# An antibody Fv against a bacterial histidine kinase

The starting design was an antibody Fv seated across a patch of helix, strand and loop on a bacterial histidine kinase, possibly a single domain of it. All structures and binding effects described here were computed, and none was measured.

Target: MALSETVRLSELLRKMLSFSRPDEEERHPTDINTILDEILLLHEKQLREHSIRVSSSFAEGLEKVYASKNHLRQVFLNIISNARDAMPEGGTLTVKTNGGKDNVQIQISDTGIGIREENLDKIFDAFFTTKNGRKDAGLGLSVCYGFVKDHGGDIKVESKVGSGTTFTIILPVFIPSI

Starting design: VH: QVQLQQSDAELVKPGASVKISCKASGYDFDDGLMHWVKQKPEQGLEWIGYIFLEDGDTKYNEKFKGKATLTADKSSSTAYMQLNSLTSEDSAVYFCKMAQGGYWGQGTTLTVSS VL: DIVMTQSQKFMSTSLGNRVSVTCKASQNIDYRLAWFQQKPGQSPKTLIYSASTRLSGVPDRFTGSGSGTDFTLTINNVQSEDLAEYFCQQTYSGTRTFGGGTKLEIK

In silico complex, binder last:
Amino acid sequence: MALSETVRLSELLRKMLSFSRPDEEERHPTDINTILDEILLLHEKQLREHSIRVSSSFAEGLEKVYASKNHLRQVFLNIISNARDAMPEGGTLTVKTNGGKDNVQIQISDTGIGIREENLDKIFDAFFTTKNGRKDAGLGLSVCYGFVKDHGGDIKVESKVGSGTTFTIILPVFIPSI
Amino acid sequence: QVQLQQSDAELVKPGASVKISCKASGYDFDDGLMHWVKQKPEQGLEWIGYIFLEDGDTKYNEKFKGKATLTADKSSSTAYMQLNSLTSEDSAVYFCKMAQGGYWGQGTTLTVSS
Amino acid sequence: DIVMTQSQKFMSTSLGNRVSVTCKASQNIDYRLAWFQQKPGQSPKTLIYSASTRLSGVPDRFTGSGSGTDFTLTINNVQSEDLAEYFCQQTYSGTRTFGGGTKLEIK
């Protein structure tokens, strides 16, 4: 059955959600680098077992974003899971953060099989998947799109079949009153 | 677009060593993960191991530890597999395969004959 | 090591027919299975990753299905150029292993 890996990912997401504190659903000034560090640390062994090497480059002094920590964690986990699935024979997962003018940018890249051009406009649609038998394994990219938009941000994809995929998440910086 | 060109067929004597090359083009060599596969007539395919092309990090099938050594040369965009202490059991076609995109080399036939 | 079994070593069919090549894993490998085509005298060609995902340039008549331990490569509307040997490979973890292959002949 193809359910074992799908069930494993779903169970991990449920555990993170079930252990989320109510204050993590609320928005706070949030350090993106800390969330990404936690996710990568927790999944390091699983990624290595799939022959996936992780390369990270986090900007120092990155501005905080006003966000639900729980929702951002779900977005990042979904994209990282998609990257892992796109590298069935192994490869490199690259995670970068950068500060821009009035925003924070997060790039999550893989060296996987890529996304066909005709599908690029559809990947954020509800219930769209190319993963037969795994349609409800985790959060779809449509939910990720919704979370990012609800935070006043944007999510973009660049992909080439045979070369890999990059998701770029852009979130506005937190601007404290006074 | 990606092409993997392997070195020519080899005929060698038992006990010798051989080094098979796989030159990559049309791809960023440093981002690659190269697999090596052995195919004997009538015996199917065996996975030998892989190498990350950026820094030479490797993983081997235990069956091939001590038999095969994988290396890479960034300056020539070439991966190598050396086979040591050759016996007739090493006679096979050897393929390189890039993890990204599923591209295969054309194969290198190794014949070990006394 | 995970043993991959292709129980039929040979299959024969006619042009235009539908044929199914099966592959069984000795343990649950989820969806982590690839299919390869090898025409006589040629290197293998990757057809399918992750049990069902076709690579670019692979005809739609090739479909992969299954999960867990039982997997199938289906070739619809068989063409003369489909004369080949077909291998499965688990990509689940550890030592990669291949099925023994299934040779497809076209009458």

Numbering runs sequentially along each chain, following no antibody scheme. Binder residues are marked heavy or light, and unmarked residues belong to the target.

The heavy chain held the target loop around E89. Heavy K97 formed a salt bridge with that glutamate, heavy H35 hydrogen-bonded to its backbone and heavy A99 lay against it. Heavy F52 rested on strand residue R53, whose charge was met by heavy E54 and heavy D55. The light chain covered helical residues H50, R84 and D85 and reached R134. Each candidate was built on the best design so far, the template.

## The light chain edge and the charged contacts

The first candidate carried light T53N, replacing a CDR-L2 threonine that grazed I113 and T130. With it introduced, predicted affinity held steady, and the template stayed. The asparagine only brushed T130, suggesting a peripheral position, although hydrogen bonds from light Y31 and light Y49 were rearranged or lost.

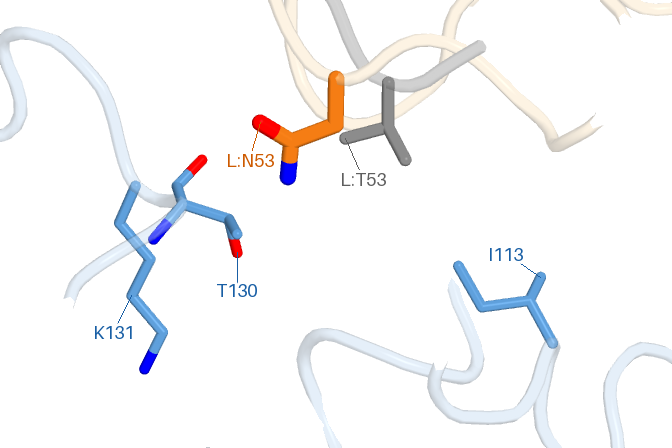
Light T53N near target I113 and T130, with the old side chain gray, the new one orange and target residues blue. These views use one predicted model apiece and draw its polar contacts as dashes; the description keeps to bonds found in a majority of the models.

The next combined heavy E54W, heavy A99S, light Y31R and light R32K. The original residues had, respectively, paired with R53, touched E89, hydrogen-bonded to D85 and R134, and bridged to D85 while lying against H50. Predicted recognition was far poorer than the template's. No reliable pose emerged, so the cause was uncertain, though removing a salt bridge and putting arginine near R134 were plausible costs.

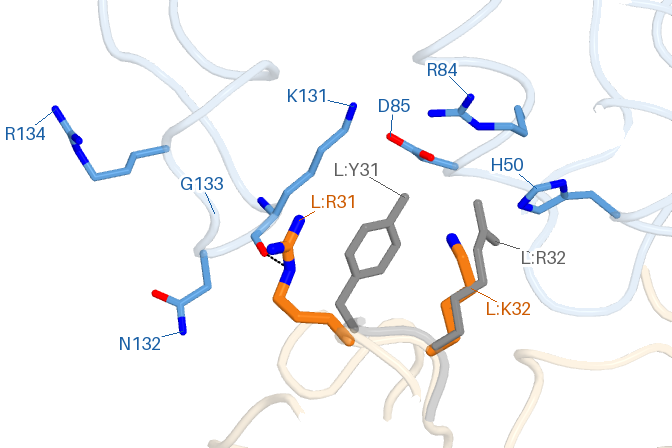
Light Y31R and light R32K with target H50, R84, D85 and R134.

Light T53I returned to the threonine bordering I113 and T130. There was reason to expect neither stronger nor weaker binding. Isoleucine also just skimmed T130, probably burying too little surface to matter.

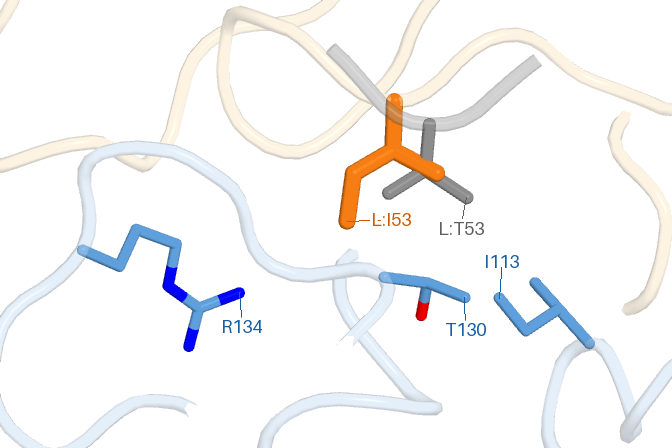
Light T53I with target I113, T130 and R134.

## The helical face and the R53 strand

Heavy F29N, light R32Y, light L55Y and light S93R came together. Of the old residues, only light R32 had a steady contact, lying on H50 and pairing with D85 while close to the positive R84. Predicted affinity rose, and this candidate became the template.

In a shifted pose, light Y32 kept the H50 contact and hydrogen-bonded to R84. Light R93 lay against E49, heavy N29 bonded to the S163 backbone, and light Y55 found no partner. Light Y31, light Y92 and light R96 also gained contacts. Relief of the repulsion beside R84 was a likely contributor, but no substitution was isolated.

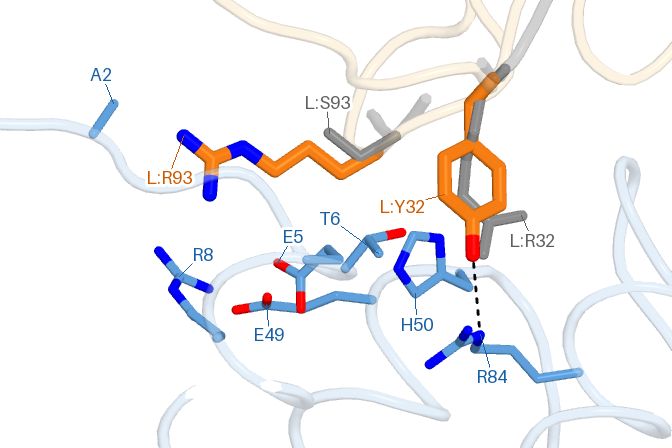
Light R32Y and light S93R with target E49, H50 and R84.

Heavy F52Q replaced the CDR-H2 ring that rested on R53 and G91. In this variant, modelled recognition was poorer than in the template. Glutamine still reached R53 but left G91, and light R93 came away from E49. A flat ring probably covered the arginine and the exposed glycine better than a flexible amide could.

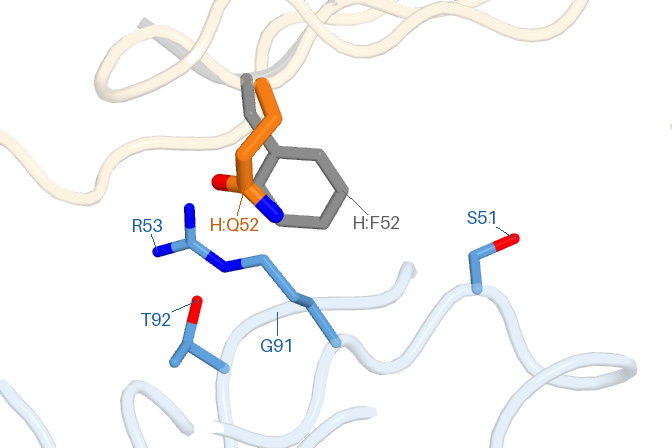
Heavy F52Q with target R53 and G91.

Light N28Y changed a CDR-L1 residue with no lasting target contact. Binding was expected to be about the same. The tyrosine merely grazed L3, apparently too far out to help, and heavy E54 lost its salt bridge to R53 without evident cost.

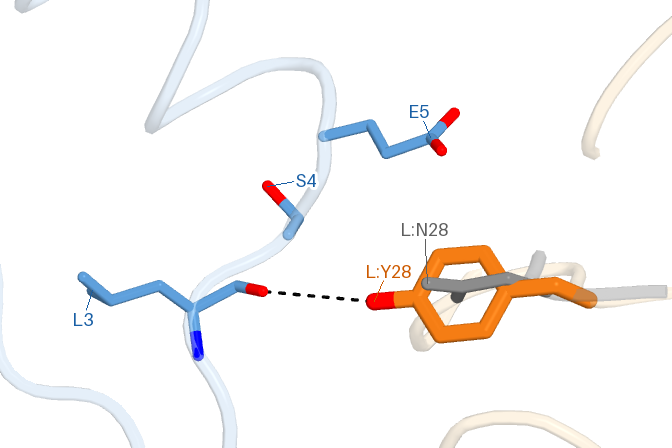
Light N28Y with target L3, S4 and E5.

## CDR-L1 around R84 and D85

Another candidate joined heavy D31S, light Y31H, light Y32A and light Y49W. Heavy D31 had brushed T92 and T111, light Y31 had bonded to R84 and D85, light Y32 had engaged H50 and R84, and framework residue light Y49 had covered P88 and I113. With these introduced, computed affinity fell.

The pose moved. Heavy S31 met T111, light H31 turned to R134 and light W49 added contact with E89, but light A32 reached nothing, and the salt bridge from heavy D28 to K160 was among several other losses. Removing the light Y32 ring may have outweighed the gains.

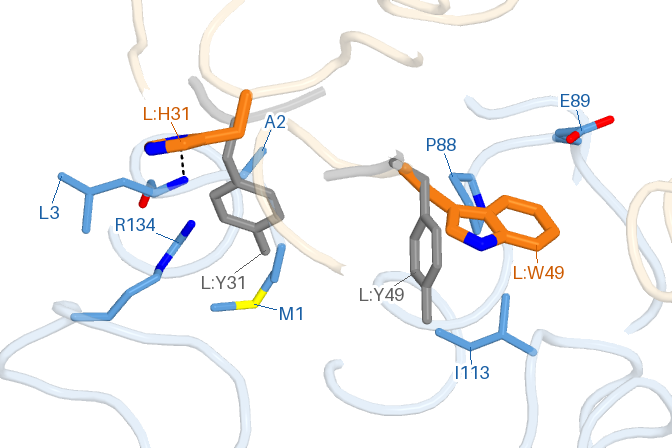
Light Y31H and light Y49W with target P88, E89, I113 and R134.

Light D30Q replaced an aspartate in faint contact with T6. Predicted recognition roughly equalled the template's. Glutamine made no stable contact, suggesting that the charge had contributed little.

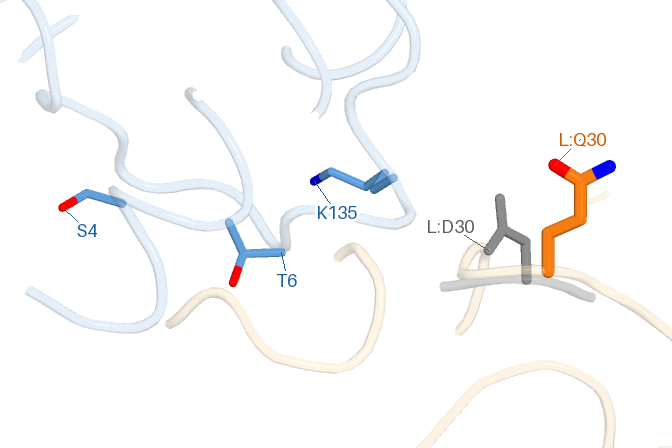
Light D30Q with target S4, T6 and K135.

Light Y31H was then tried alone, removing the tyrosine bonded to R84 and D85. There was reason to expect little change in binding. Histidine settled against R134 instead. The lost hydrogen bonds were perhaps worth little more than bonds to water, and the earlier combination had more likely suffered from its other substitutions.

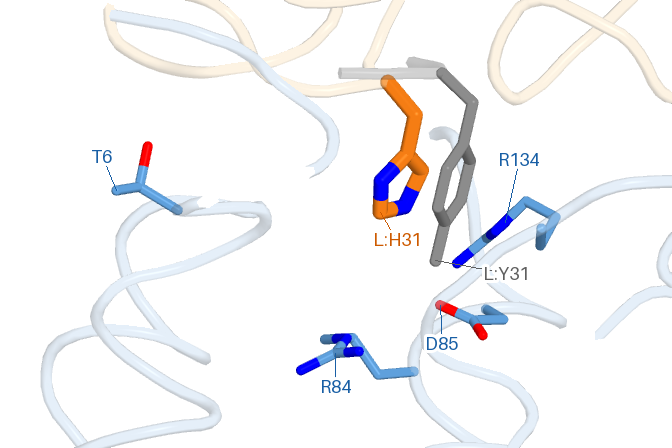
Light Y31H with target R84, D85 and R134.

## The aromatic contacts and the E89 loop

Heavy N29A, heavy Y50L, heavy F52L and light Y32L removed the asparagine bonded to S163 and the rings that met, in turn, S51, R53 with G91, and H50 with R84. Predicted affinity fell sharply. The complex could not be placed with confidence, leaving no contacts to interpret. Leucine may have been a poor stand-in for flat rings, and it offered no hydroxyl.

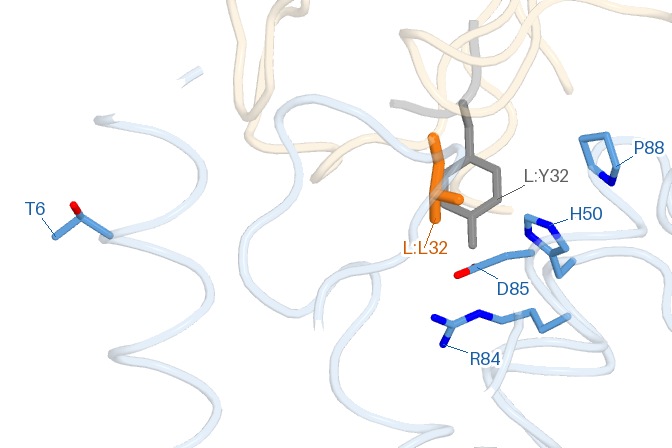
Light Y32L with target H50, R84 and D85.

Heavy D28E, heavy Y50I, light Y32R and light Y49T altered, respectively, the partners of K160, of S51, of H50 and R84, and of P88 and I113. Modelled recognition was poorer than in the template. Heavy E28 lost the salt bridge despite keeping its charge, heavy I50 scarcely reached S51, and light T49 held only P88. Light R32 regained D85 but again sat near R84. Thinner packing and renewed repulsion could both have contributed.

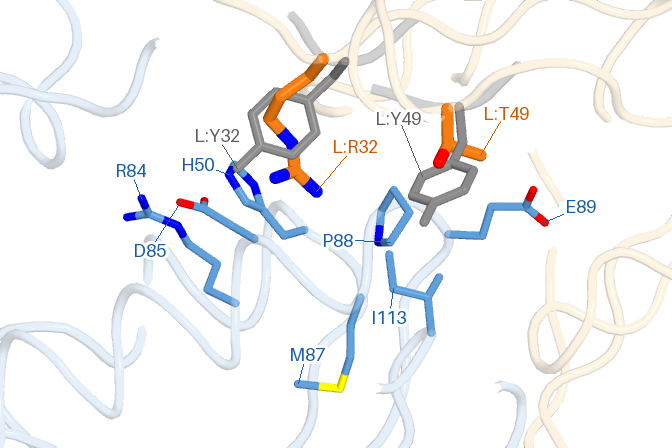
Light Y32R and light Y49T with target H50, R84, D85, P88 and I113.

In CDR-H3, heavy K97Y and heavy Q100L replaced the lysine paired with E89 and the glutamine lying on T111. Binding was expected to be much weaker. The tyrosine still touched E89 but could not balance its charge, and the leucine moved to G112 and G162. Light R96 switched from E49 to E89. Leaving an enclosed glutamate without its lysine seemed the likeliest cause, although the substitutions were never separated.

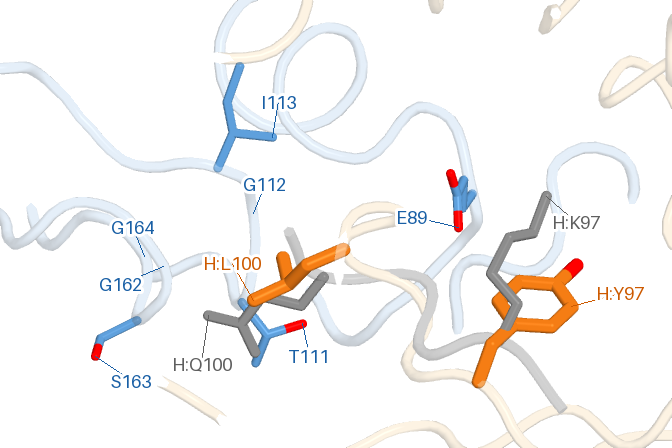
Heavy K97Y and heavy Q100L with target E89, T111, G112 and G162.

## CDR-L3 and the stretch from E49 to S51

Heavy N29F, light D30L, light Y32T and light T91A followed. Heavy N29 and light T91 had bonded to the backbones of S163 and P88 respectively, light D30 had grazed T6, and light Y32 had held H50 and R84. With these introduced, predicted affinity fell.

Light L30 found E5 and heavy F29 brushed G162, while light T32 and light A91 lost touch with the target. Light G94 gained a backbone bond to E49, but light Y31 released R84 and light Y92 released H50. A looser hold on the helical face probably explained part of the decline.

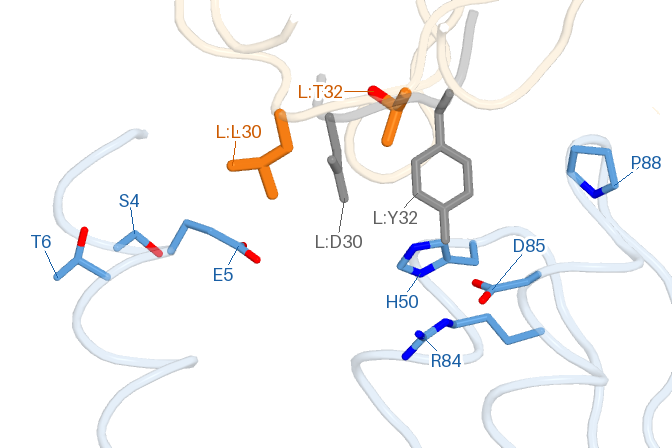
Light Y32T and light D30L with target E5, T6, H50 and R84.

Light G94L replaced a CDR-L3 glycine that only just reached E49. Predicted recognition improved, and this became the template. The backbone of light L94 hydrogen-bonded to E49, including its main chain, and light R96 gained a bond to the H50 backbone as light Y92 left H50. Since the new bonds involved backbone, leucine may have acted by restricting a flexible loop to a suitable shape.

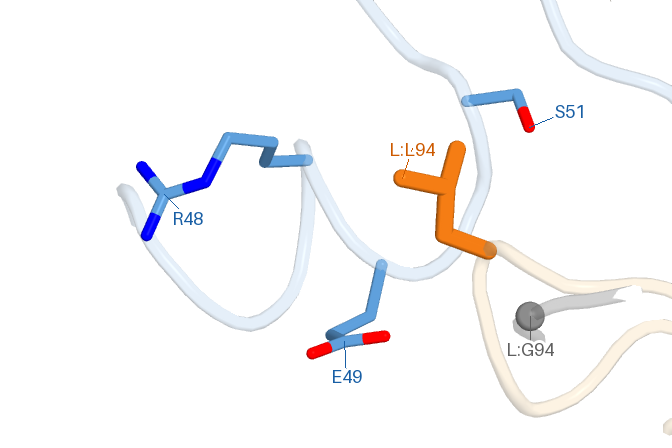
Light G94L with target R48, E49 and S51.

Heavy Y50N and light T53N changed the CDR-H2 tyrosine resting on S51 and the threonine bordering T130. There was reason to expect stronger binding, and both were carried forward. Heavy N50 hydrogen-bonded to S51, while light N53 made only glancing contacts with T130, K131, N132 and R134. Light T53N had been neutral alone, albeit on an earlier template, so heavy N50 was the likelier source of the gain, its short amide suiting a small polar partner.

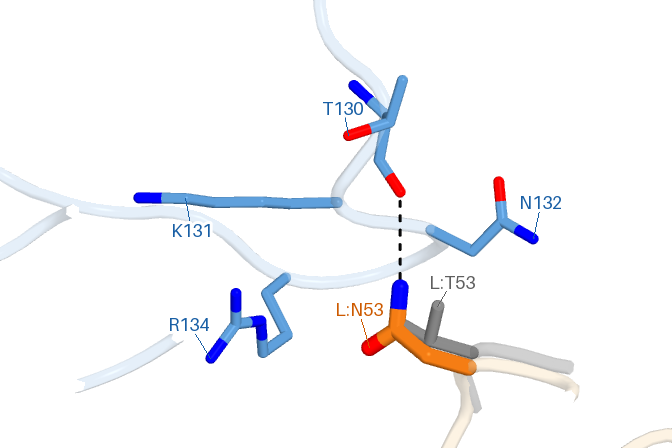
Light T53N with target T130, K131, N132 and R134.

## The rim beside R134

Light Y31W replaced the tyrosine that bonded to R84 and D85 and lay against D85 and R134. With it introduced, computed affinity held steady, and the template stayed. Tryptophan kept the packing without the hydrogen bonds, suggesting, as histidine had, that those bonds were dispensable.

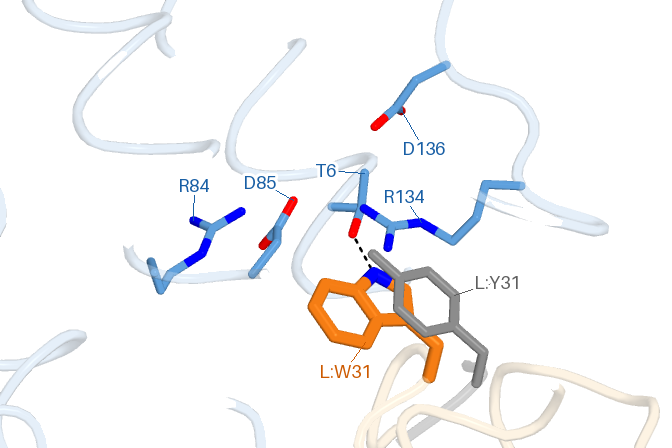
Light Y31W with target R84, D85 and R134.

## What the target wants from a binder

The best design carried heavy F29N, heavy Y50N, light R32Y, light T53N, light L55Y, light S93R and light G94L. It was predicted to bind far better than the start, with a confidently modelled interface in which heavy N29 now lay against T111.

Final design: VH: QVQLQQSDAELVKPGASVKISCKASGYDNDDGLMHWVKQKPEQGLEWIGNIFLEDGDTKYNEKFKGKATLTADKSSSTAYMQLNSLTSEDSAVYFCKMAQGGYWGQGTTLTVSS VL: DIVMTQSQKFMSTSLGNRVSVTCKASQNIDYYLAWFQQKPGQSPKTLIYSASNRYSGVPDRFTGSGSGTDFTLTINNVQSEDLAEYFCQQTYRLTRTFGGGTKLEIK

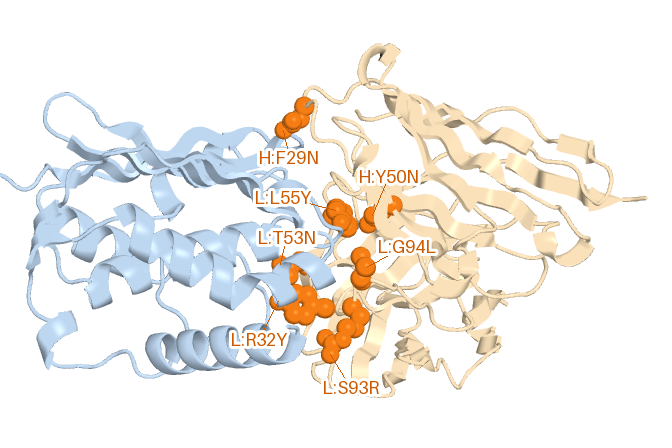
The whole final complex, with the target pale blue, the binder pale orange and side chains that differ from the start as orange spheres.

The predictions favored a lysine at heavy 97 against E89 and a glutamine at heavy 100 on T111, although these were only varied together. R53 was best served by an aromatic ring at heavy 52, with acidic partners at heavy 54, 55 and 57. The helical face appeared to prefer tyrosine at light 32, since every candidate that removed it fared worse, always alongside other substitutions. The stretch from E49 to S51 favored hydrogen bonds, supplied by the backbone of light L94, by light R96 and by an asparagine at heavy 50.

Light positions 28, 30 and 53 tolerated the single substitutions tried, and light 31 accepted other rings. The predictions argued against depriving E89 of its salt bridge, placing positive charge beside R84, or trading the rings at heavy 52 and light 32 for small or flexible side chains.